# Nanobody replacements against a pyridoxamine 5'-phosphate oxidase family protein

The target was a pyridoxamine 5'-phosphate oxidase family protein from Propionibacteriales.

Target sequence: MARYGHLSELDVEECRHLLRGRTVGRVGWTSSSGPQILPVTYTLAGDAIVFRVRPGSRLGELAEATEVSFQVDDLDDETRTGWSVLVTGRSGPWTGAVGEEPQPWAPGERPLVIGIEPDVITGRSVAAD

Starting nanobody, numbered sequentially like the target: QVQLQESGGGLVQAGGSLRLSCAASGSIIGISDTGWYRQAPGKEREFVATIFAGGGKIYADSVKGRFTISRDNAKNTVYLQMNSLKPEDTAVYYCAVRQQLPGDPFATKRYWGQGTQVTVSS

Predicted structure:
């Protein structure tokens, strides 16, 4: 029938379920050197999005409180289905508990942990009719 | 590798209900999502519903409110509860999984079941 997908709005609880099912997202922010978008491997601690960075890296600047966007998707070209979740919020150092996650890649290192506290969570799904 | 067995199809009157099952066996580690798709004669296969590993669900607009996807992790089985069936729902229904390839968390492969016929008479 239709060759085009239909966008559906996802409620916040569905967005949270989708975030739990993925491990990689993209964080975007405005840096002094211009706009940045970089991938991170993340986990969730309650509602917060948590990921580890090297302190001297570009991502390390998110230890300073910064307005950020965080986006996760799963877009399937074969079936022309998918979803996207966008979180807007504020970054900073994370000192709380972190659930199960992979061990840091560098032995003996104490990688900087960044958390994003969500302000707004929105999401869309697409499915072809 | 992973093997899928669909069941629960059949003939039903319009307005009726059916529950499809997709039992997964064999190599089931790393399944990221399980979905239902359908294909009517002479048409392209279309998406019906998917449940993701974290419990997230998406549905085609044509089935929202009438179909419910769910999962029983103890049985490695995904269900599609189809209510308020219409003649337009007549199709072969396939389940499919996407599974992470070993050693690469960003690569997946899709595996399909054999399909089960659903026929809704008016």
């Amino acid at each position: 029938m239709a060759r085009y997908g239909h966008l559906s709005e996802l409620d916040v609880e569905e967005c949270r379920h989708l975030l739990r099912g993925r491990t990689v997202g993209r964080v975007g922010w405005t840096s002094s050197s211009g706009p940045q978008i970089l991938p991170v491997t993340y986990t969730l601690a309650g509602d917060a999005i948590v990921f580890r960075v090297r302190p001297g890296s570009r991502l390390g600047e998110l230890a300073e409180a910064t307005e950020v966007s965080f986006q996760v998707d799963d877009l399937d070209d074969e079936t022309r289905t998918g979803w996207s979740v966008l979180v807007t919020g504020r970054s900073g150092p994370w000192t709380g508990a972190v659930g199960e996650e992979p061990q840091p890649w560098a032995p003996g290192e104490r990688p900087l942990v960044i958390g994003i506290e969500p302000d707004v969570i929105t999401g869309r799904s697409v499915a072809a009719d | 590798q992973v093997q899928l067995q669909e069941s629960g199809g059949g003939l039903v009157q319009a307005g009726g209900s059916l529950r499809l099952s997709c039992a997964a066996s064999g190599s089931i580690i790393g399944i990221s999502d399980t979905g239902w798709y359908r294909q009517a004669p002479g048409k392209e296969r279309e998406f019906v519903a998917t449940i993701f590993a974290g419990g997230g669900k998406i549905y085609a607009d044509s089935v929202k409110g009438r179909f419910t996807i769910s999962r029983d992790n103890a049985k490695n089985t995904v269900y599609l509860q189809m209510n308020s069936l219409k003649p337009e729902d007549t199709a072969v229904y396939y389940c499919a999984v996407r599974q992470q390839l070993p050693g690469d968390p960003f690569a997946t492969k899709r595996y399909w079941g054999q399909g089960t016929q659903v026929t809704v008479s008016s």

Nothing was measured in the lab: all structures and outcomes below are computational predictions.

## F52→L + F106→Y + R110→W

In the starting binder, the first baseline, F52 of CDR2 lay against target L18 and W83. In CDR3, F106 had no consistent partner, while R110 formed salt bridges with target D76 and E78.

Predicted binding was much weaker, and the variant could not be placed reliably. Tryptophan cannot replace arginine's charge, a plausible cost, but the three replacements could not be judged separately.

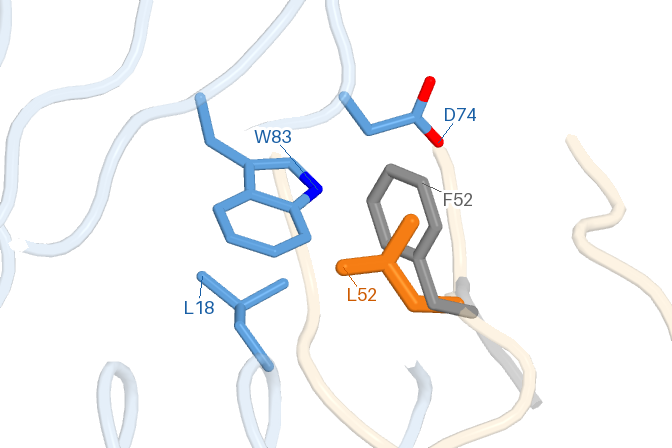
F52→L overlaid on the earlier pose, with the old side chain gray, the new one orange, and target L18, D74 and W83 blue. In every panel, a dashed line is a polar contact in that particular model; the text counts only contacts that most of the models share.

## R98→Y

The binder's R98, in CDR3, formed a salt bridge with D74 on a target strand.

This replacement was predicted to be strongly deleterious, leaving no dependable pose. Tyrosine can donate a hydrogen bond but has no positive charge, so the lost pairing with target D74 was the likely cause.

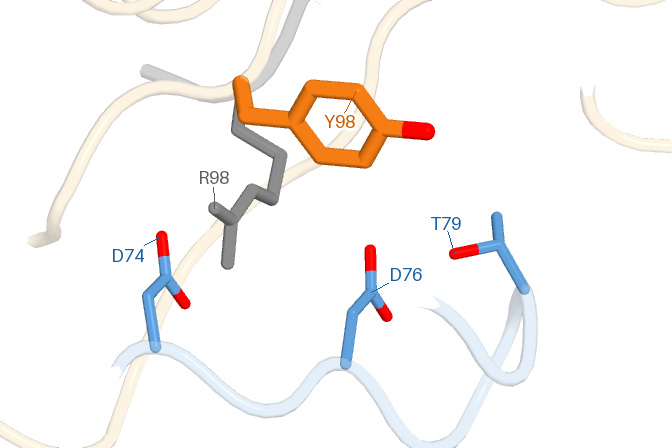
R98→Y overlaid on the earlier pose, with target D74, D76 and T79.

## G54→S + R98→G + R110→N

G54 of CDR2 grazed target H17, R20 and G21. The binder's R98 and R110 paired with the acidic target residues D74, D76 and E78.

The variant scored far below the baseline, and its placement was uncertain. Removing both arginines probably left the acidic patch without partners, though the serine's effect was unknown.

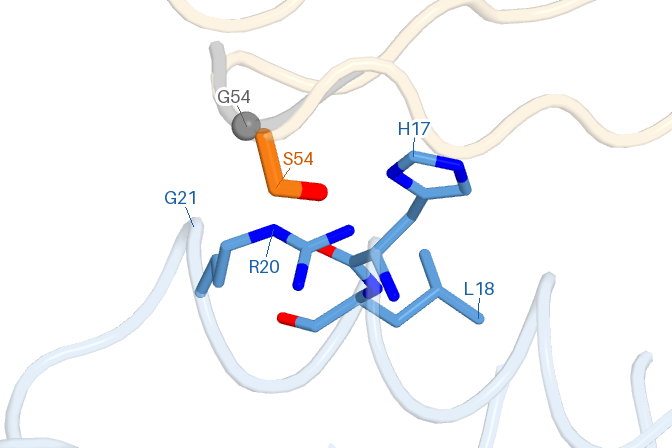
G54→S overlaid on the earlier pose, with target H17, L18, R20 and G21.

## K57→P

K57 of CDR2 made a backbone hydrogen bond to E14 on a target helix.

With proline, predicted binding was far weaker and no trustworthy pose emerged. Proline lacks an amide hydrogen and restricts the backbone, so it may have disrupted that bond or distorted CDR2.

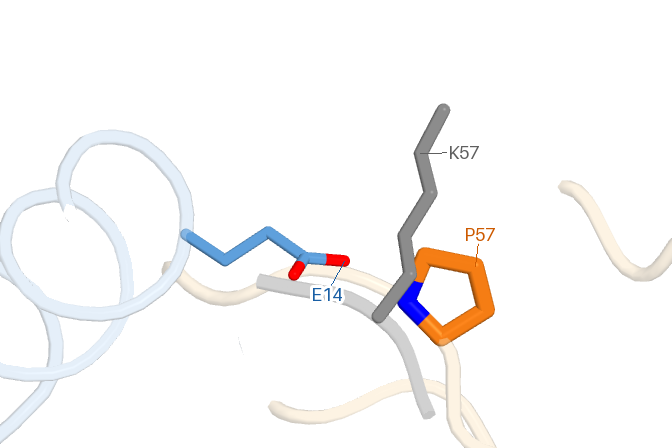
K57→P, shown with target E14.

## F52→I + G54→H + R110→T

Binder F52 rested on target L18 and W83, G54 skimmed the target around H17 and G21, and R110 paired with target D76 and E78.

The combination was predicted to be highly deleterious, with no well-defined complex. Losing the aromatic ring, adding bulk beside the helix or removing the charge could each have contributed.

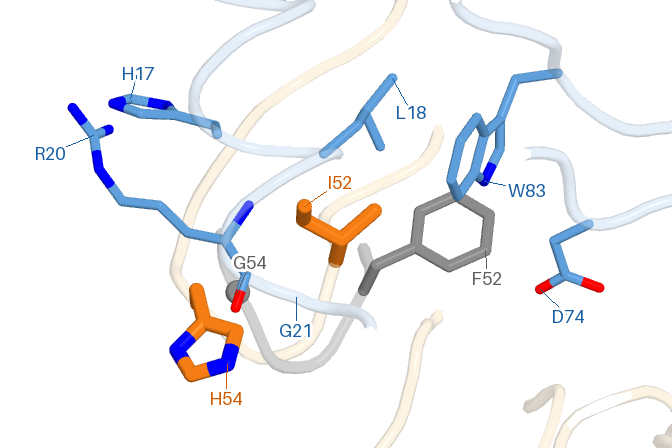
G54→H and F52→I, shown with target H17, L18, G21, D74 and W83.

## S32→R + G56→L

S32 of CDR1 had no regular contact with the target. G56 of CDR2 only brushed target E14, H17 and L18.

The variant scored above the starting design and became the baseline. Binder L56 packed against target L18, W83 and S125. Binder R32 lay against target R22 and D74, forming a salt bridge with the aspartate despite the neighboring positive charge.

The pose also shifted: binder F52 left target L18 for D74 and G82 while keeping W83, and binder K57 lost its hydrogen bond. Leucine plausibly covered a hydrophobic patch that glycine had left open, but neither replacement could be credited alone.

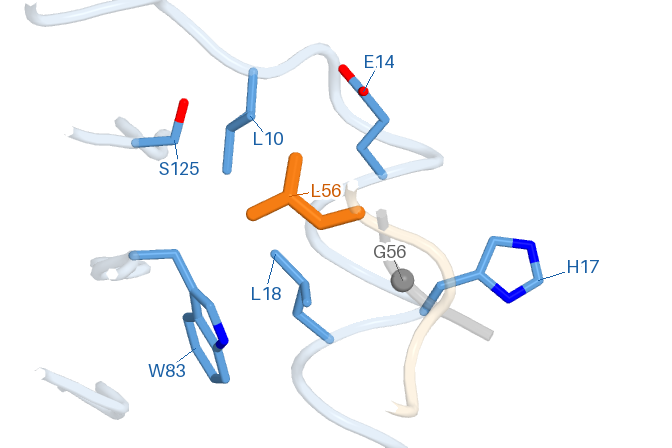
G56→L, shown with target L10, L18, W83 and S125.

## G54→E

In the shifted pose, the binder's G54 made only glancing contact with target H17 and L18.

Predicted binding was stronger, and E54 joined R32 and L56 in the baseline. The glutamate lay along target H17, L18 and G21 and formed a salt bridge with target R22. Its methylene groups apparently supplied packing while its carboxylate reached the positive charge. The gain came even though binder R32 lost its salt bridge to target D74.

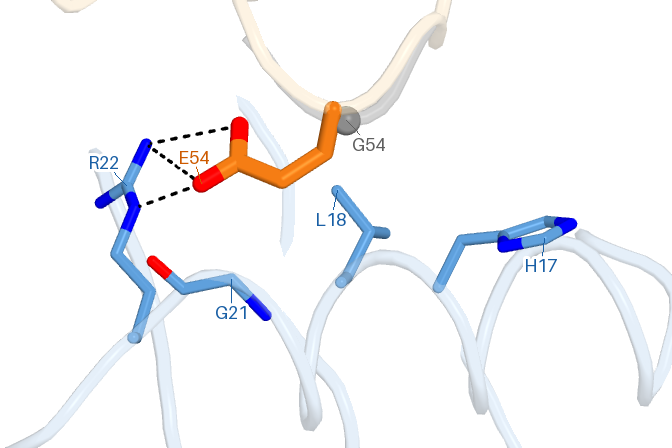
G54→E, shown with target H17, L18, G21 and R22.

## E54→D

Binder E54 ran along the target helix at H17, L18 and G21 and paired with target R22.

The aspartate variant scored far below the baseline. Binder D54 touched target L18 and made a backbone hydrogen bond with H17, but the salt bridge to R22 was gone. Binder R32 regained its bridge to target D74, which did not compensate. Aspartate has the same charge but one less methylene, so reach probably mattered.

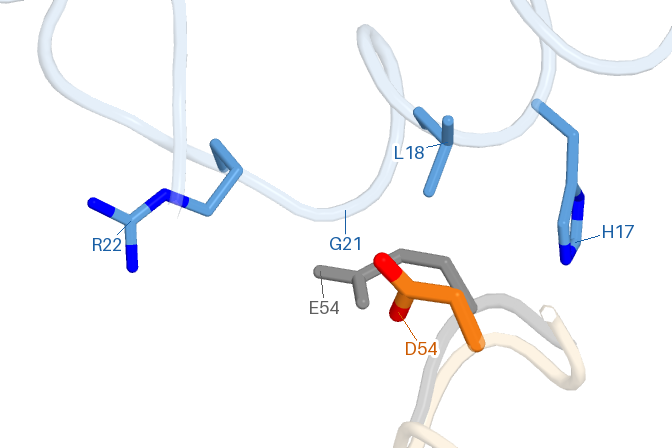
E54→D, shown with target H17, L18, G21 and R22.

## L56→F + P105→F + F106→K

Binder L56 sat against target L18 and W83. In CDR3, P105 rested on the target's W105, and F106 on target V24.

Predicted binding became much weaker, and the binder had no reliable placement. Phenylalanine might have crowded the space that leucine occupied, or the CDR3 replacements might have reshaped that loop. The variant did not distinguish these possibilities.

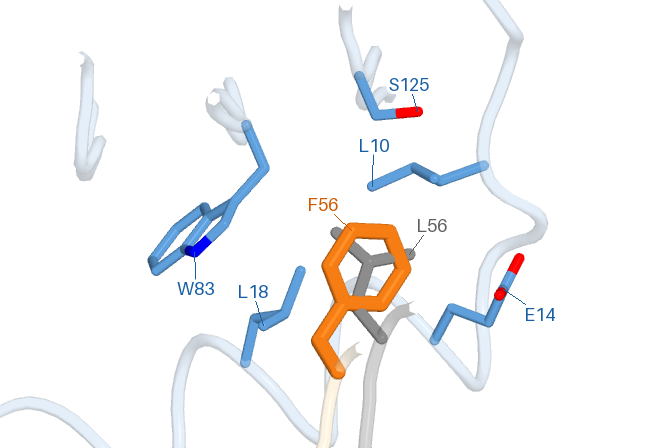
L56→F, shown with target L10, L18, W83 and S125.

## P105→I + F106→L + R110→E

The binder's P105 and F106 contacted target W105 and V24, respectively, and its R110 bridged target D76 and E78.

Together these replacements were predicted to be strongly deleterious, and the pose was unresolved. Glutamate at binder position 110 would be expected to repel the acids that arginine had attracted. Losing proline's rigidity may also have mattered.

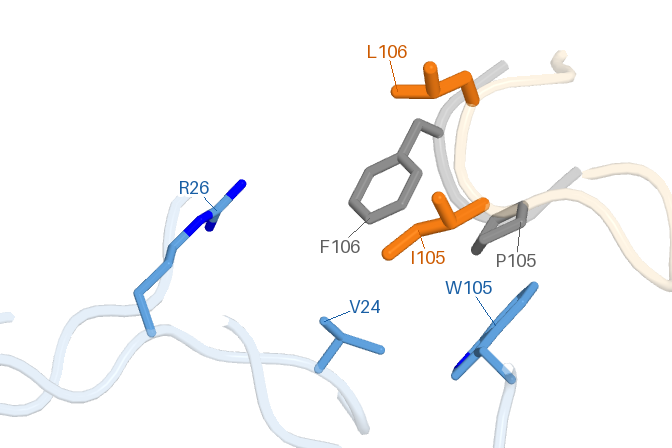
F106→L and P105→I overlaid on the earlier pose, with target V24, R26 and W105.

## F52→S

The ring of binder F52 lay against D74 and W83 on the target's strands.

The variant scored below the baseline. Serine only grazed target L18, and new packing of binder F47 on target A127 and binder L56 on target L10 did not make up the difference. The small polar side chain presumably left part of target W83 uncovered.

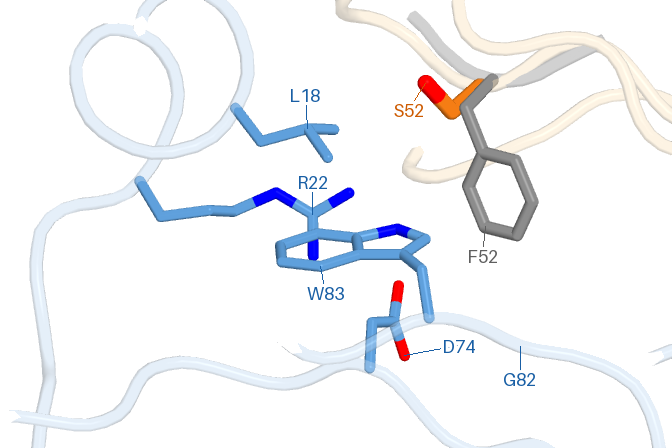
F52→S, shown with target L18, D74 and W83.

## F52→L

Here binder F52, with its contacts to target D74 and W83, was replaced by leucine alone.

Predicted binding was far weaker. Leucine kept the contact with target W83 but not D74. Elsewhere, binder E54 lost its packing on target H17 and binder I58 on target G82, while F47, L56 and K64 of the binder gained contacts.

Hydrophobicity alone seemed insufficient, perhaps because a flat ring fitted this surface better. The contacts did not clearly explain why leucine fared worse than serine.

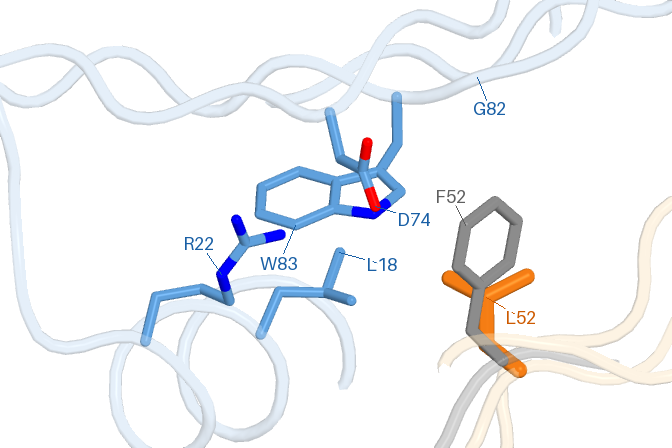
F52→L, shown with target D74, G82 and W83.

## R32→E + E54→G

Binder R32 sat near the like-charged target R22. Binder E54 formed a salt bridge with that arginine and lay against target H17, L18 and G21.

The variant scored well below the baseline, by a large margin, and yielded no credible pose. An acid at binder position 32 might have complemented target R22, but it would also have been near target D74. The return to glycine at position 54 undid an earlier gain and probably accounted for some of the loss.

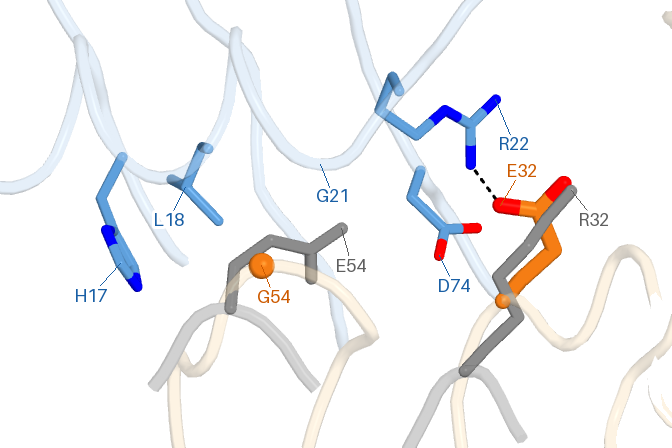
E54→G and R32→E, shown with target H17, L18, G21, R22 and D74.

## F52→Y + L101→S + F106→G

Binder F52 contacted target D74 and W83. In CDR3, L101 had no persistent partner, and F106 leaned on target V24.

The combination was predicted to be beneficial, and all three replacements entered the baseline. Binder Y52 kept an aromatic ring against target W83, S101 still made no consistent contact, and G106 just brushed target W105.

The contacts offered no clear reason for the gain, and no replacement was isolated. The result did show that binder F106's contact with target V24 was dispensable in this combination.

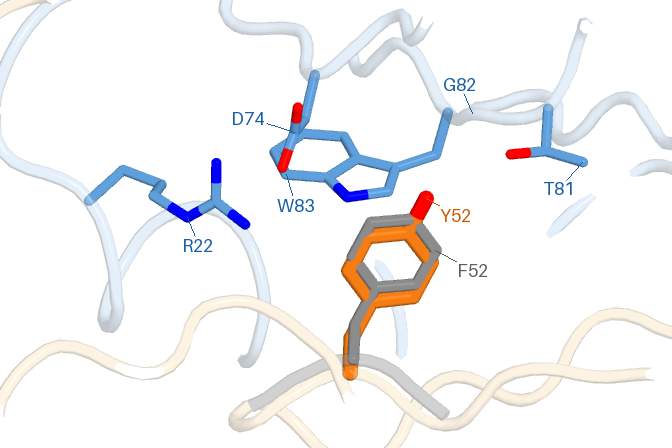
F52→Y, shown with target R22, D74 and W83.

## R32→K + E54→D

Binder R32 packed against target R22 despite their shared charge. Binder E54 paired with the same arginine and lay along target H17, L18 and G21.

Although both charges were preserved, predicted binding was much weaker. Binder K32 stayed near target R22 without packing on it. Binder D54 contacted target H17 and L18, with a backbone hydrogen bond to H17, but again made no salt bridge. Given its earlier effect alone, aspartate likely explained much of the decline, leaving lysine's share uncertain.

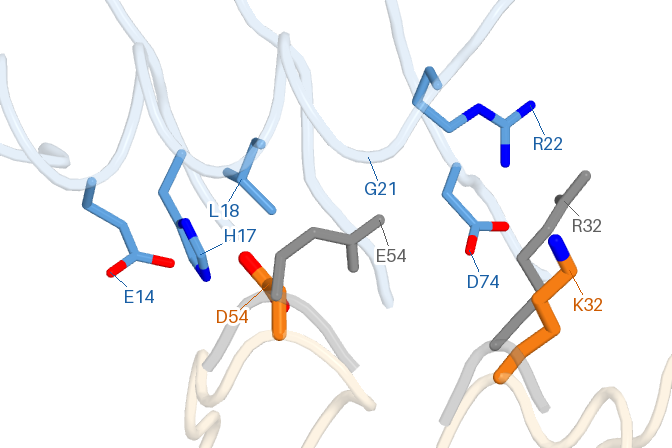
E54→D and R32→K, shown with target H17, L18, G21 and R22.

## The best design and what the target favors

The best design carried S32→R + F52→Y + G54→E + G56→L + L101→S + F106→G. It scored far above the starting nanobody, and its interface was predicted with confidence.

Final sequence: QVQLQESGGGLVQAGGSLRLSCAASGSIIGIRDTGWYRQAPGKEREFVATIYAEGLKIYADSVKGRFTISRDNAKNTVYLQMNSLKPEDTAVYYCAVRQQSPGDPGATKRYWGQGTQVTVSS

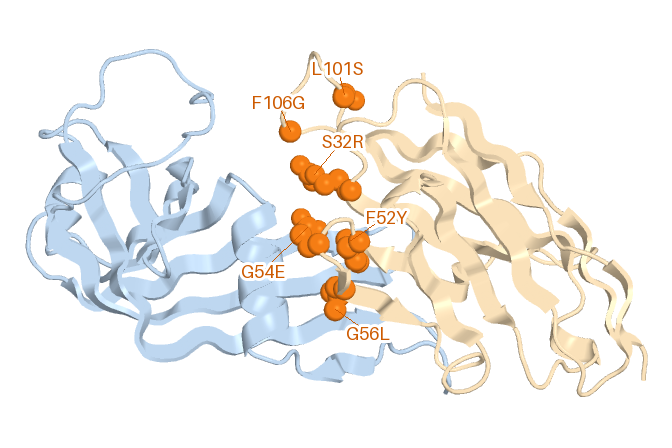
The whole final complex, with the target pale blue, the binder pale orange, and side chains that differ from the start as orange spheres.

The predictions favored a CDR2 that covers the target's hydrophobic patch: an aromatic ring at binder position 52 against target W83, and leucine at 56 against target L10, L18 and W83, though that leucine was introduced together with R32. Beside the target helix, they favored glutamate at binder position 54, long enough to reach target R22.

At the target's acidic patch, they favored keeping binder R98 opposite D74 and R110 opposite D76 and E78. The evidence for R110 was less direct, since it was never replaced alone.

Supporting contacts in the model came from binder R32 on target R22, binder P105 on target W105, and binder I58 on target G82, S125 and A127. The framework added Y37 on target T79 and F47 on target T81 and A127.

The predictions argued against leucine or serine at binder position 52, aspartate or glycine at 54, proline at 57, and removing the positive charge at 98 or, less certainly, 110.